Side-chain requirements of a minibinder modelled against UPF0102 protein COU91_01690

The surface covered by the binder lay around the C-terminal strand of UPF0102 protein COU91_01690, from unclassified Candidatus Saccharibacteria, and took in a neighbouring loop and parts of two helices. The target sequence used may represent one domain of the protein. All structures and effects on binding described here were computed rather than measured, and may be mistaken.

Target sequence: MKTTARGNQAETAVAQQLAHEGYEIIAQNWKTSRCEIDVVARKRGIVYFVEVKYRGSMAQGTGLDYITPSKLRRLHFSARVWNQHHGWEGDWRILAAAVTTDGQDYIVQEIIELE

Starting binder, 72 residues: RRRPRVFRYRLRIHRPGRPARRFRVRAVVGEGVVRVEVEEGANRGVFVFPPNNNNEDDVIYYVFRAIFLLLR

The two are predicted to dock like this:
């Protein structure tokens, strides 16, 4: 889901879940003139670039259909820019996180790591 | 014309509070189809999908479809 204002609550839910799982949260909503990353996190010497996707219904069929090739390409480009800006020469990976709602809270449904 | 392209992926998927599941995927694009082999430990599936015009960019879509079908 995309709006003029990003889904900050969905991104925060993902950041909180990752922190609970032992990730250090480095940045949320990192932007330059050419790229944008929803969450940047680090765990055990690996930087993770996270795409957050809000799903409007828990009854959606597959949780895996929310990640498109074009979004993956853009996230890879943004990750390389981030690495350059921050001098990161270590390992890095892509995470995708699906977020839904139970009517009151934003809930992280699935986390997919591309190794 | 008979140059299939092979793509390999490793994915780790978890739902919070649940154990992670790990997948190895081999996708072969050619001969008018996309053939996707998915492995989760000893659990294996082979799924064949129609061709598409945006080959490399759409392979990951079929990877996710294959994982979904295997997990069904």
């Amino acid at each position: 889901m995309k709006t003029t204002a990003r889904g900050n609550q969905a991104e925060t839910a993902v950041a909180q879940q990752l922190a609970h799982e032992g990730y250090e949260i480095i940045a949320q909503n990192w932007k330059t003139s050419r790229c944008e990353i929803d969450v940047v996190a680090r765990k055990r010497g690996i930087v993770y670039f996270v795409e957050v996707k809000y799903r409007g219904s828990m009854a959606q069929g597959t949780g895996l259909d929310y990640i498109t090739p074009s979004k993956l390409r853009r996230l890879h480009f943004s990750a390389r820019v981030w690495n350059q800006h921050h001098g990161w020469e270590g390992d890095w990976r892509i995470l995708a996180a699906a977020v839904t709602t139970d009517g009151q809270d934003y809930i992280v449904q699935e986390i997919i790591e591309l190794e | 014309r008979r140059r299939p392209r092979v793509f390999r992926y490793r994915l780790r998927i978890h739902r919070p509070g649940r154990p992670a599941r790990r997948f190895r995927v081999r996708a072969v694009v050619g001969e008018g189809v996309v053939r996707v082999e998915v492995e989760e430990g000893a659990n294996r599936g082979v799924f064949v999908f129609p061709p598409n015009n945006n080959n490399e960019d759409d392979v990951i879509y079929y990877v996710f479809r294959a994982i979904f079908l295997l997990l069904r």

The binder's first strand paired with the target's, making backbone hydrogen bonds from Arg10, Arg12 and His14 to target Glu115, Glu113 and Ile111, respectively. Its helix lay across the target surface from Leu64 to Arg73. Each trial was built on, and compared with, the best design so far, termed the parent.

The first trial, D57F, was predicted to boost binding. Asp57, on the binder helix, had touched target Pro69 and formed a salt bridge with Arg73. Phenylalanine gave up that charge pair and lay against Leu72, Arg73 and His76 of the target helix, while binder Tyr9 and Ile60 gained contact with target Leu114. A broad ring can cover both a leucine and the aliphatic part of an arginine, which probably outweighed an exposed salt bridge. This design became the parent.

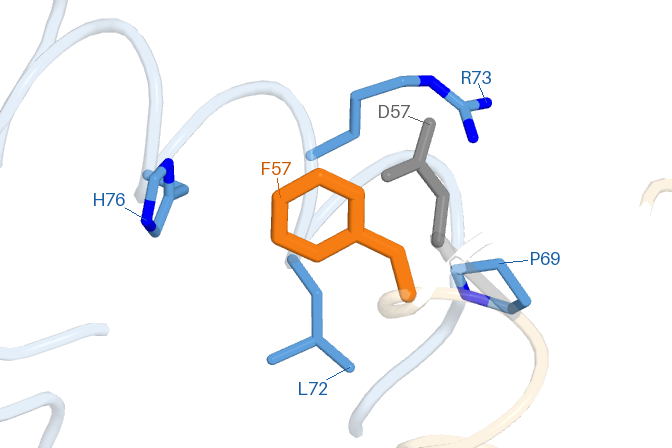
D57F near target Pro69, Leu72, Arg73 and His76, with the old binder laid onto the new pose, the old side chain gray, the new one orange and target residues blue. Throughout, dashed lines are the polar contacts of just the one model drawn; the text goes by what most predictions agree on, which may be fewer bonds.

H14F, in the binder's first strand, scored below the parent. Phenylalanine preserved the backbone pairing with target Ile111 and still rested against Ile111 and Glu21, but could not replace the histidine's hydrogen bond to Glu21. Binder Arg10 also lost its packing with target Glu115. The missing hydrogen bond may have contributed in this background, and histidine was retained.

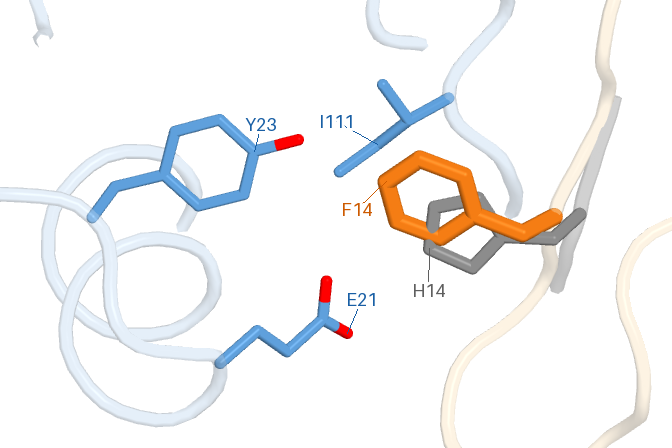
H14F with target Glu21, Tyr23 and Ile111.

The combination I13V/D58E/R65K ranked better. On the binder strand, the smaller Val13 kept contact with target Ile112 but not Glu110, and binder Phe64 now reached Ile112 as well. On the helix, the longer Glu58 settled against target Pro69, which aspartate had only grazed, whereas Lys65 lost the salt bridge that arginine had made with target Asp65. Closer packing may have compensated for that loss, although no substitution could be credited individually. All three were carried forward in the new parent.

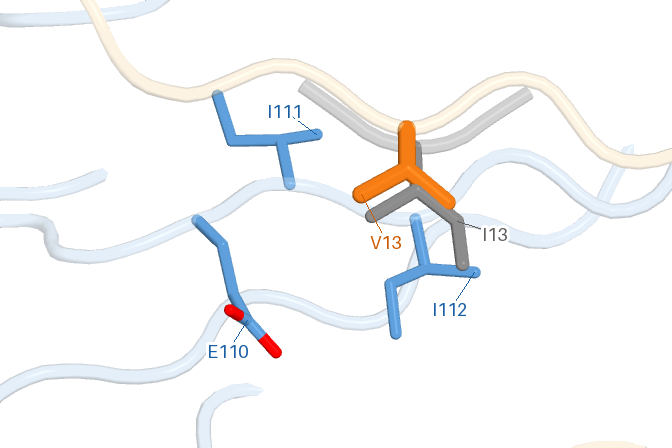
I13V with target Glu110, Ile111 and Ile112.

L11A/H14F/P51S was predicted to be harmful. Leu11, in the binder strand, had rested on target Leu114, which alanine scarcely reached. Phe14 again lacked the hydrogen bond to target Glu21, and loop position 51 had no consistent target contact with either residue. Binder Tyr9 and Ile60 lost Leu114 while Val63 and Phe64 gained it, suggesting that the hydrophobic cluster had rearranged around the missing leucine. The cost could not be divided among the substitutions.

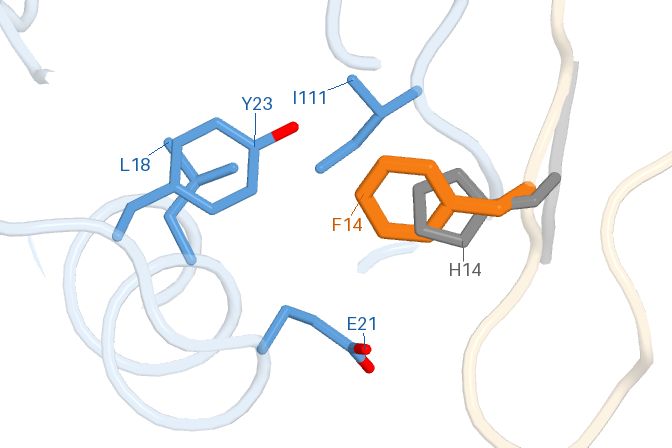
H14F with target Leu18, Glu21, Tyr23 and Ile111.

L11M/I60L/Y61M scored about level with the parent and was not adopted. Met11 still covered target Leu114, and Leu60 touched target Leu72 and Leu114 as isoleucine had, consistent with both being hydrophobic replacements of similar size. On the binder helix, Tyr61 had spanned target Asp65, Ile67, Thr68 and Pro69, whereas methionine retained only Pro69. The tyrosine's wider coverage was apparently dispensable in this combination.

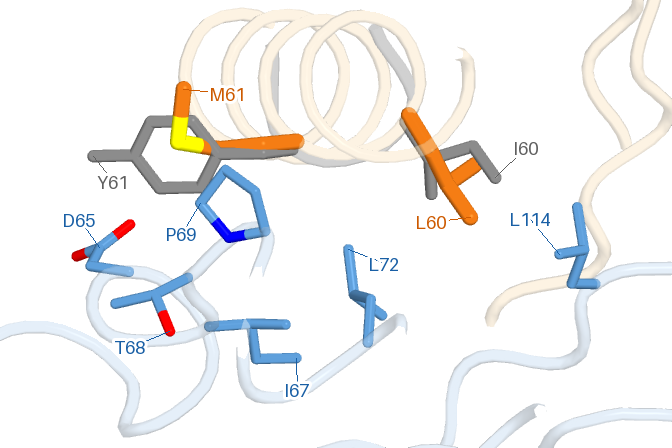
Y61M and I60L with target Asp65, Ile67, Thr68, Pro69, Leu72 and Leu114.

H14F was then tested alone on the current parent, where it was predicted to be harmless, though without benefit. The hydrogen bond to target Glu21 disappeared as before, but the ring now lay against Gln17 and Glu21, with the backbone still bonded to Ile111. The new contact may have offset the loss. Taken with the second trial, this suggested that the histidine's hydrogen bond was not essential and that its value depended on context. His14 stayed.

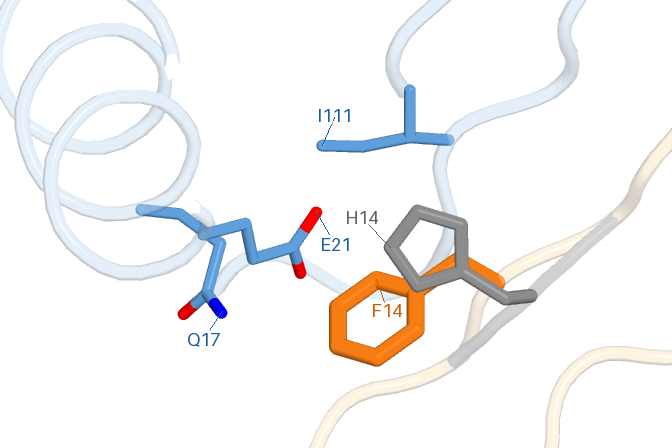
H14F with target Gln17, Glu21 and Ile111.

R12K/P16I/Y61K ranked far worse. In the parent, Arg12 of the strand formed a salt bridge with target Glu113, Pro16 in the following loop sat against Gln17 and Val108, and Tyr61 covered the target surface around Ile67. The variant could not be placed reliably on the target, so its contacts could not be interpreted. Shortening the basic side chain, freeing a proline-constrained loop and putting a charge in place of an aromatic ring were all possible causes.

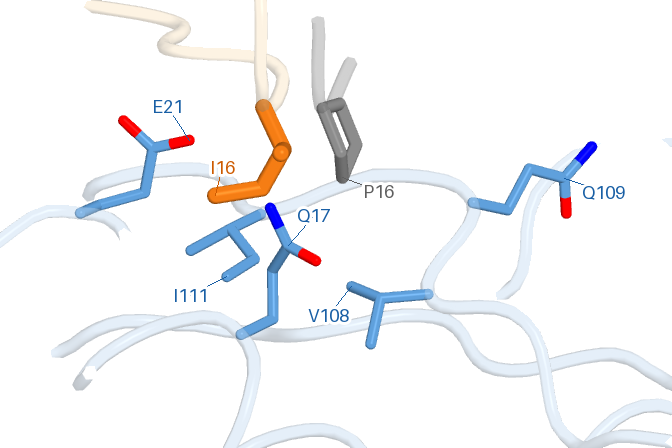
P16I with target Gln17, Glu21, Val108, Gln109 and Ile111.

Y9W/R10S/F64V was predicted to diminish binding greatly. At the start of the paired strand, the bulkier Trp9 lost the tyrosine's contact with target Leu114, although Ser10 maintained both backbone bonding and packing with Glu115. On the helix, Phe64 had reached target Ile67, Leu72 and Ile112, but valine reached only Ile67. Binder Ile60 also withdrew from Leu114. Erosion of the hydrophobic centre was a plausible explanation, though none of these substitutions was tested alone.

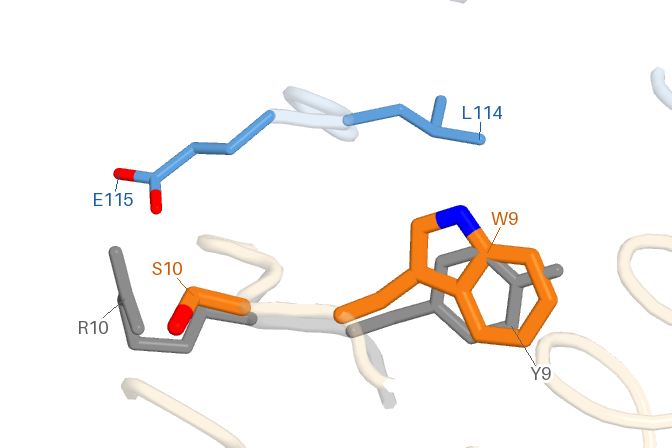
R10S and Y9W with target Leu114 and Glu115.

V38I, in the binder's third strand, left the ranking essentially unchanged. Neither valine nor isoleucine made lasting contact with the target, so the added carbon had no evident way to improve the interface. The parent was kept.

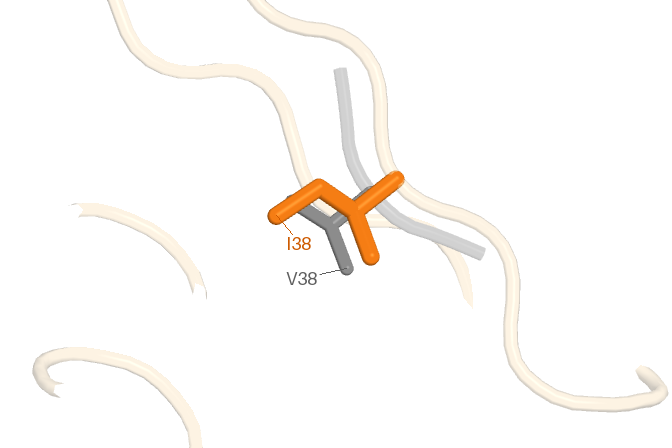
V38I, with no target residue close enough to be drawn.

The loop substitution N55D was predicted to be neutral. Asparagine had made no stable target contact, whereas aspartate formed a salt bridge with target Arg73. At the same time, binder Phe64 lost contact with target Leu72 and Ile112. The charge pair may have been worth little in water, or its benefit may have been cancelled by the poorer packing. It was not carried forward.

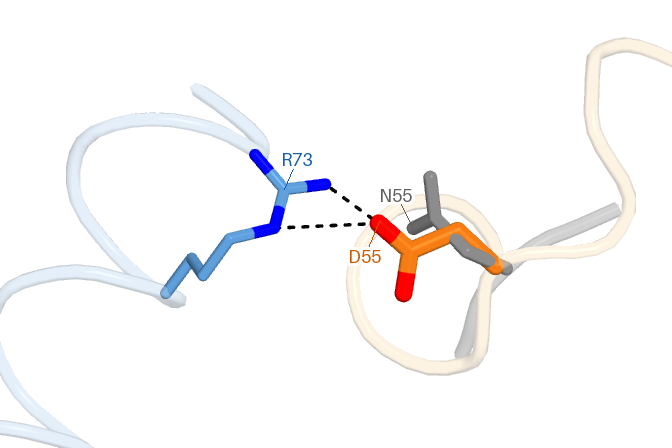
N55D with target Arg73.

L11I/V13I/P16A scored far below the parent. The strand residues Ile11 and Ile13 still touched target Leu114 and Ile112, respectively. In the loop, Ala16 exchanged the proline's contacts with target Gln17 and Val108 for a backbone hydrogen bond to Gln109. Binder His14 lost its packing against Glu21 and Ile111, and Phe64 traded Ile112 for Leu64. Because Ile13 had been present in earlier parents, it seemed unlikely to explain so large a fall alone. Loosening of the loop was one possibility, but the branched side chain at position 11 could also have contributed.

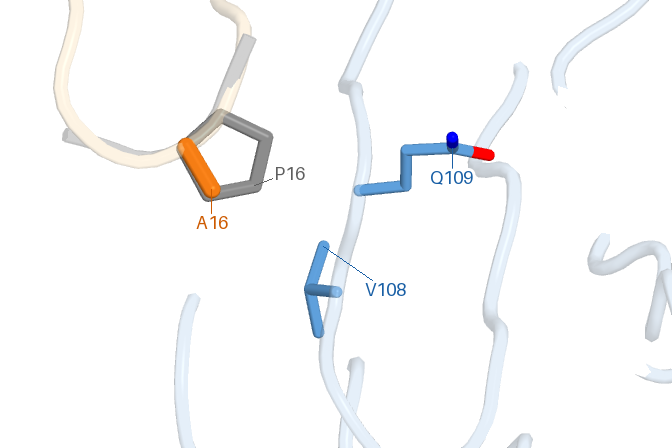
P16A with target Val108 and Gln109, the old binder laid onto the new pose.

E56R, near the start of the binder helix, ranked about the same as the parent. Glutamate had not engaged the target steadily. Arginine made a hydrogen bond to target His76 but brought its positive charge close to target Arg80, and binder Glu58 lost contact with Pro69. These effects may have balanced, and Glu56 was retained.

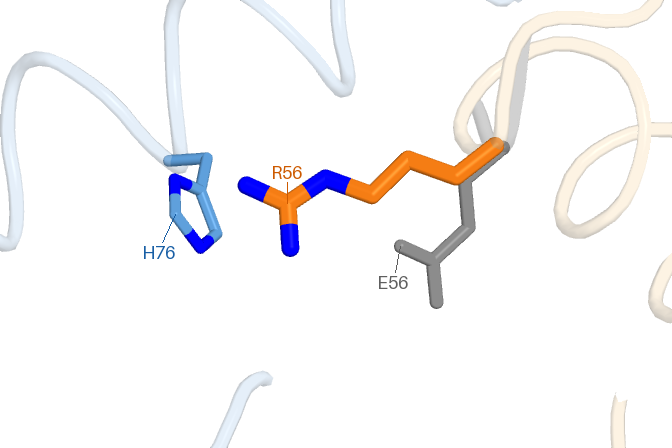
E56R with target His76.

Y62L was predicted to be harmless but offered no advantage, so it was set aside. This position on the binder helix had no persistent target contact before or after the substitution. Binder Phe64 lost contact with target Ile112, as it had with N55D, suggesting that this particular contact was not critical by itself.

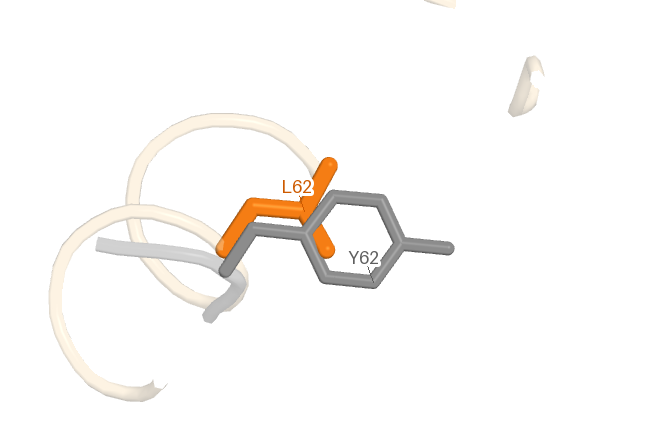
Y62L, with no target residue near enough to be shown.

With I60Q, the design again scored close to the parent, which was kept. Ile60 on the binder helix had lain between target Leu72 and Leu114. Glutamine lost Leu72 but stayed against Leu114 and hydrogen-bonded to His76, while binder Lys65 gained contact with target Leu64. The position apparently bordered both nonpolar and polar surface, suiting a side chain with a short hydrocarbon stem and an amide tip about as well as isoleucine.

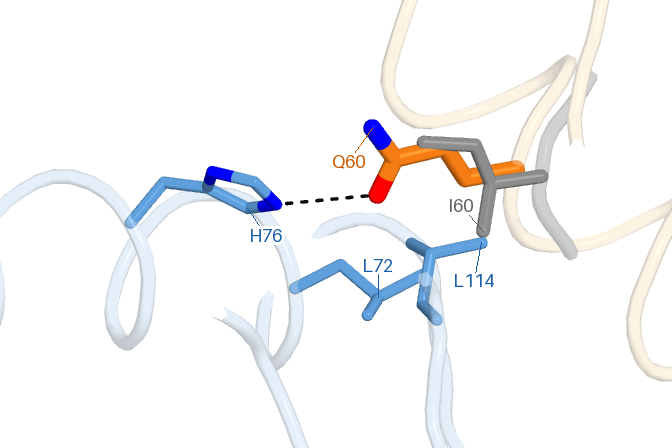
I60Q with target Leu72, His76 and Leu114.

L11R was predicted to be very harmful. Instead of covering target Leu114 as leucine had, arginine hydrogen-bonded to its backbone and lay against Glu115. Binder Tyr9 and Ile60 both lost Leu114, although Phe64 gained it, and the backbone bond between binder Arg10 and target Glu115 was broken. Binder Glu56 also approached the similarly charged Glu115. A charge within this hydrophobic cluster probably disturbed both the packing and the end of the strand pairing. As a single substitution, this gave the clearest evidence that position 11 needed a nonpolar side chain.

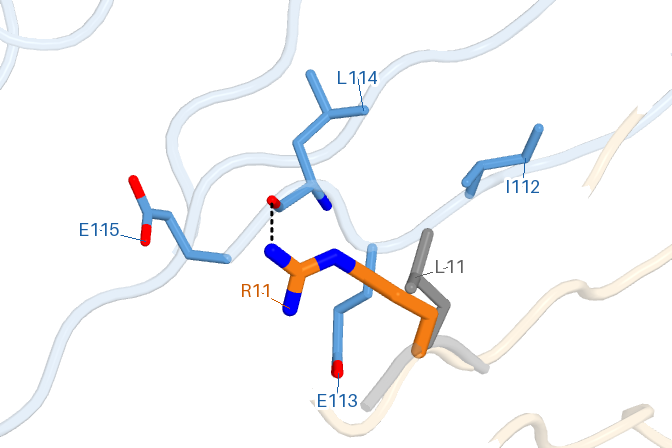
L11R with target Ile112, Glu113, Leu114 and Glu115.

F57V ranked worse than the parent. In that parent, Phe57 on the binder helix spanned target Pro69, Leu72, Arg73 and His76, whereas valine reached only Leu72 and Arg73. Binder Phe64 also shifted from Leu72 to Leu114. Since phenylalanine outperformed both aspartate and valine, the breadth of the ring appeared to matter in addition to its hydrophobicity.

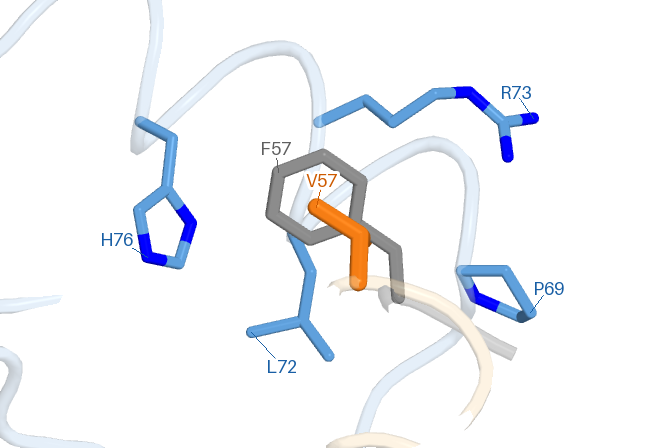
F57V with target Pro69, Leu72, Arg73 and His76.

The best design overall was therefore the product of the third trial, carrying I13V/D57F/D58E/R65K. It ranked better than the starting binder, and its interface was predicted with confidence.

Final binder sequence: RRRPRVFRYRLRVHRPGRPARRFRVRAVVGEGVVRVEVEEGANRGVFVFPPNNNNEFEVIYYVFKAIFLLLR

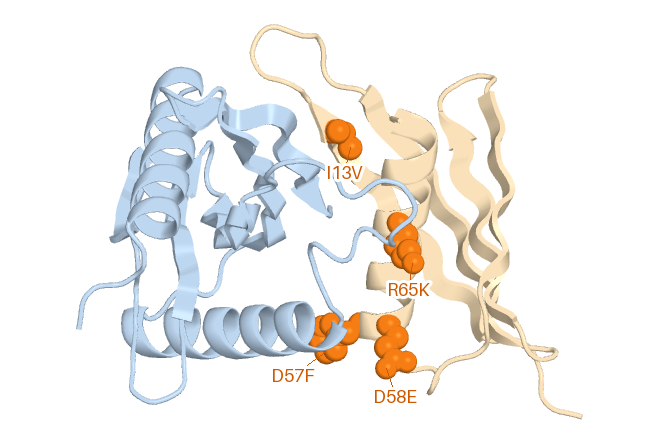
The whole final complex, with the target pale blue, the binder pale orange and side chains that differ from the start shown as orange spheres.

Taken together, the predictions favored a binder that paired its backbone with target Ile111, Glu113 and Glu115 and enclosed the adjacent hydrophobic surface. The best-supported preferences were for a broad aromatic side chain at binder position 57, over the target helix, and a leucine-like one at position 11, against target Leu114, where methionine was tolerated in combination. Tyr9, Arg12, Pro16 and Phe64 appeared worth preserving, and Val13, Glu58 and Lys65 worth keeping together, although the evidence for all of these came from combined substitutions. Position 60 accepted isoleucine, leucine or glutamine, and histidine was the safer choice at position 14 beside target Glu21. New polar contacts from positions 55 and 56 brought no predicted gain, nor did substitutions away from the interface at 38 and 62. The predictions argued most clearly against a charge at position 11 or a small side chain at position 57, and more tentatively against shrinking Leu11 or Phe64 or replacing Pro16.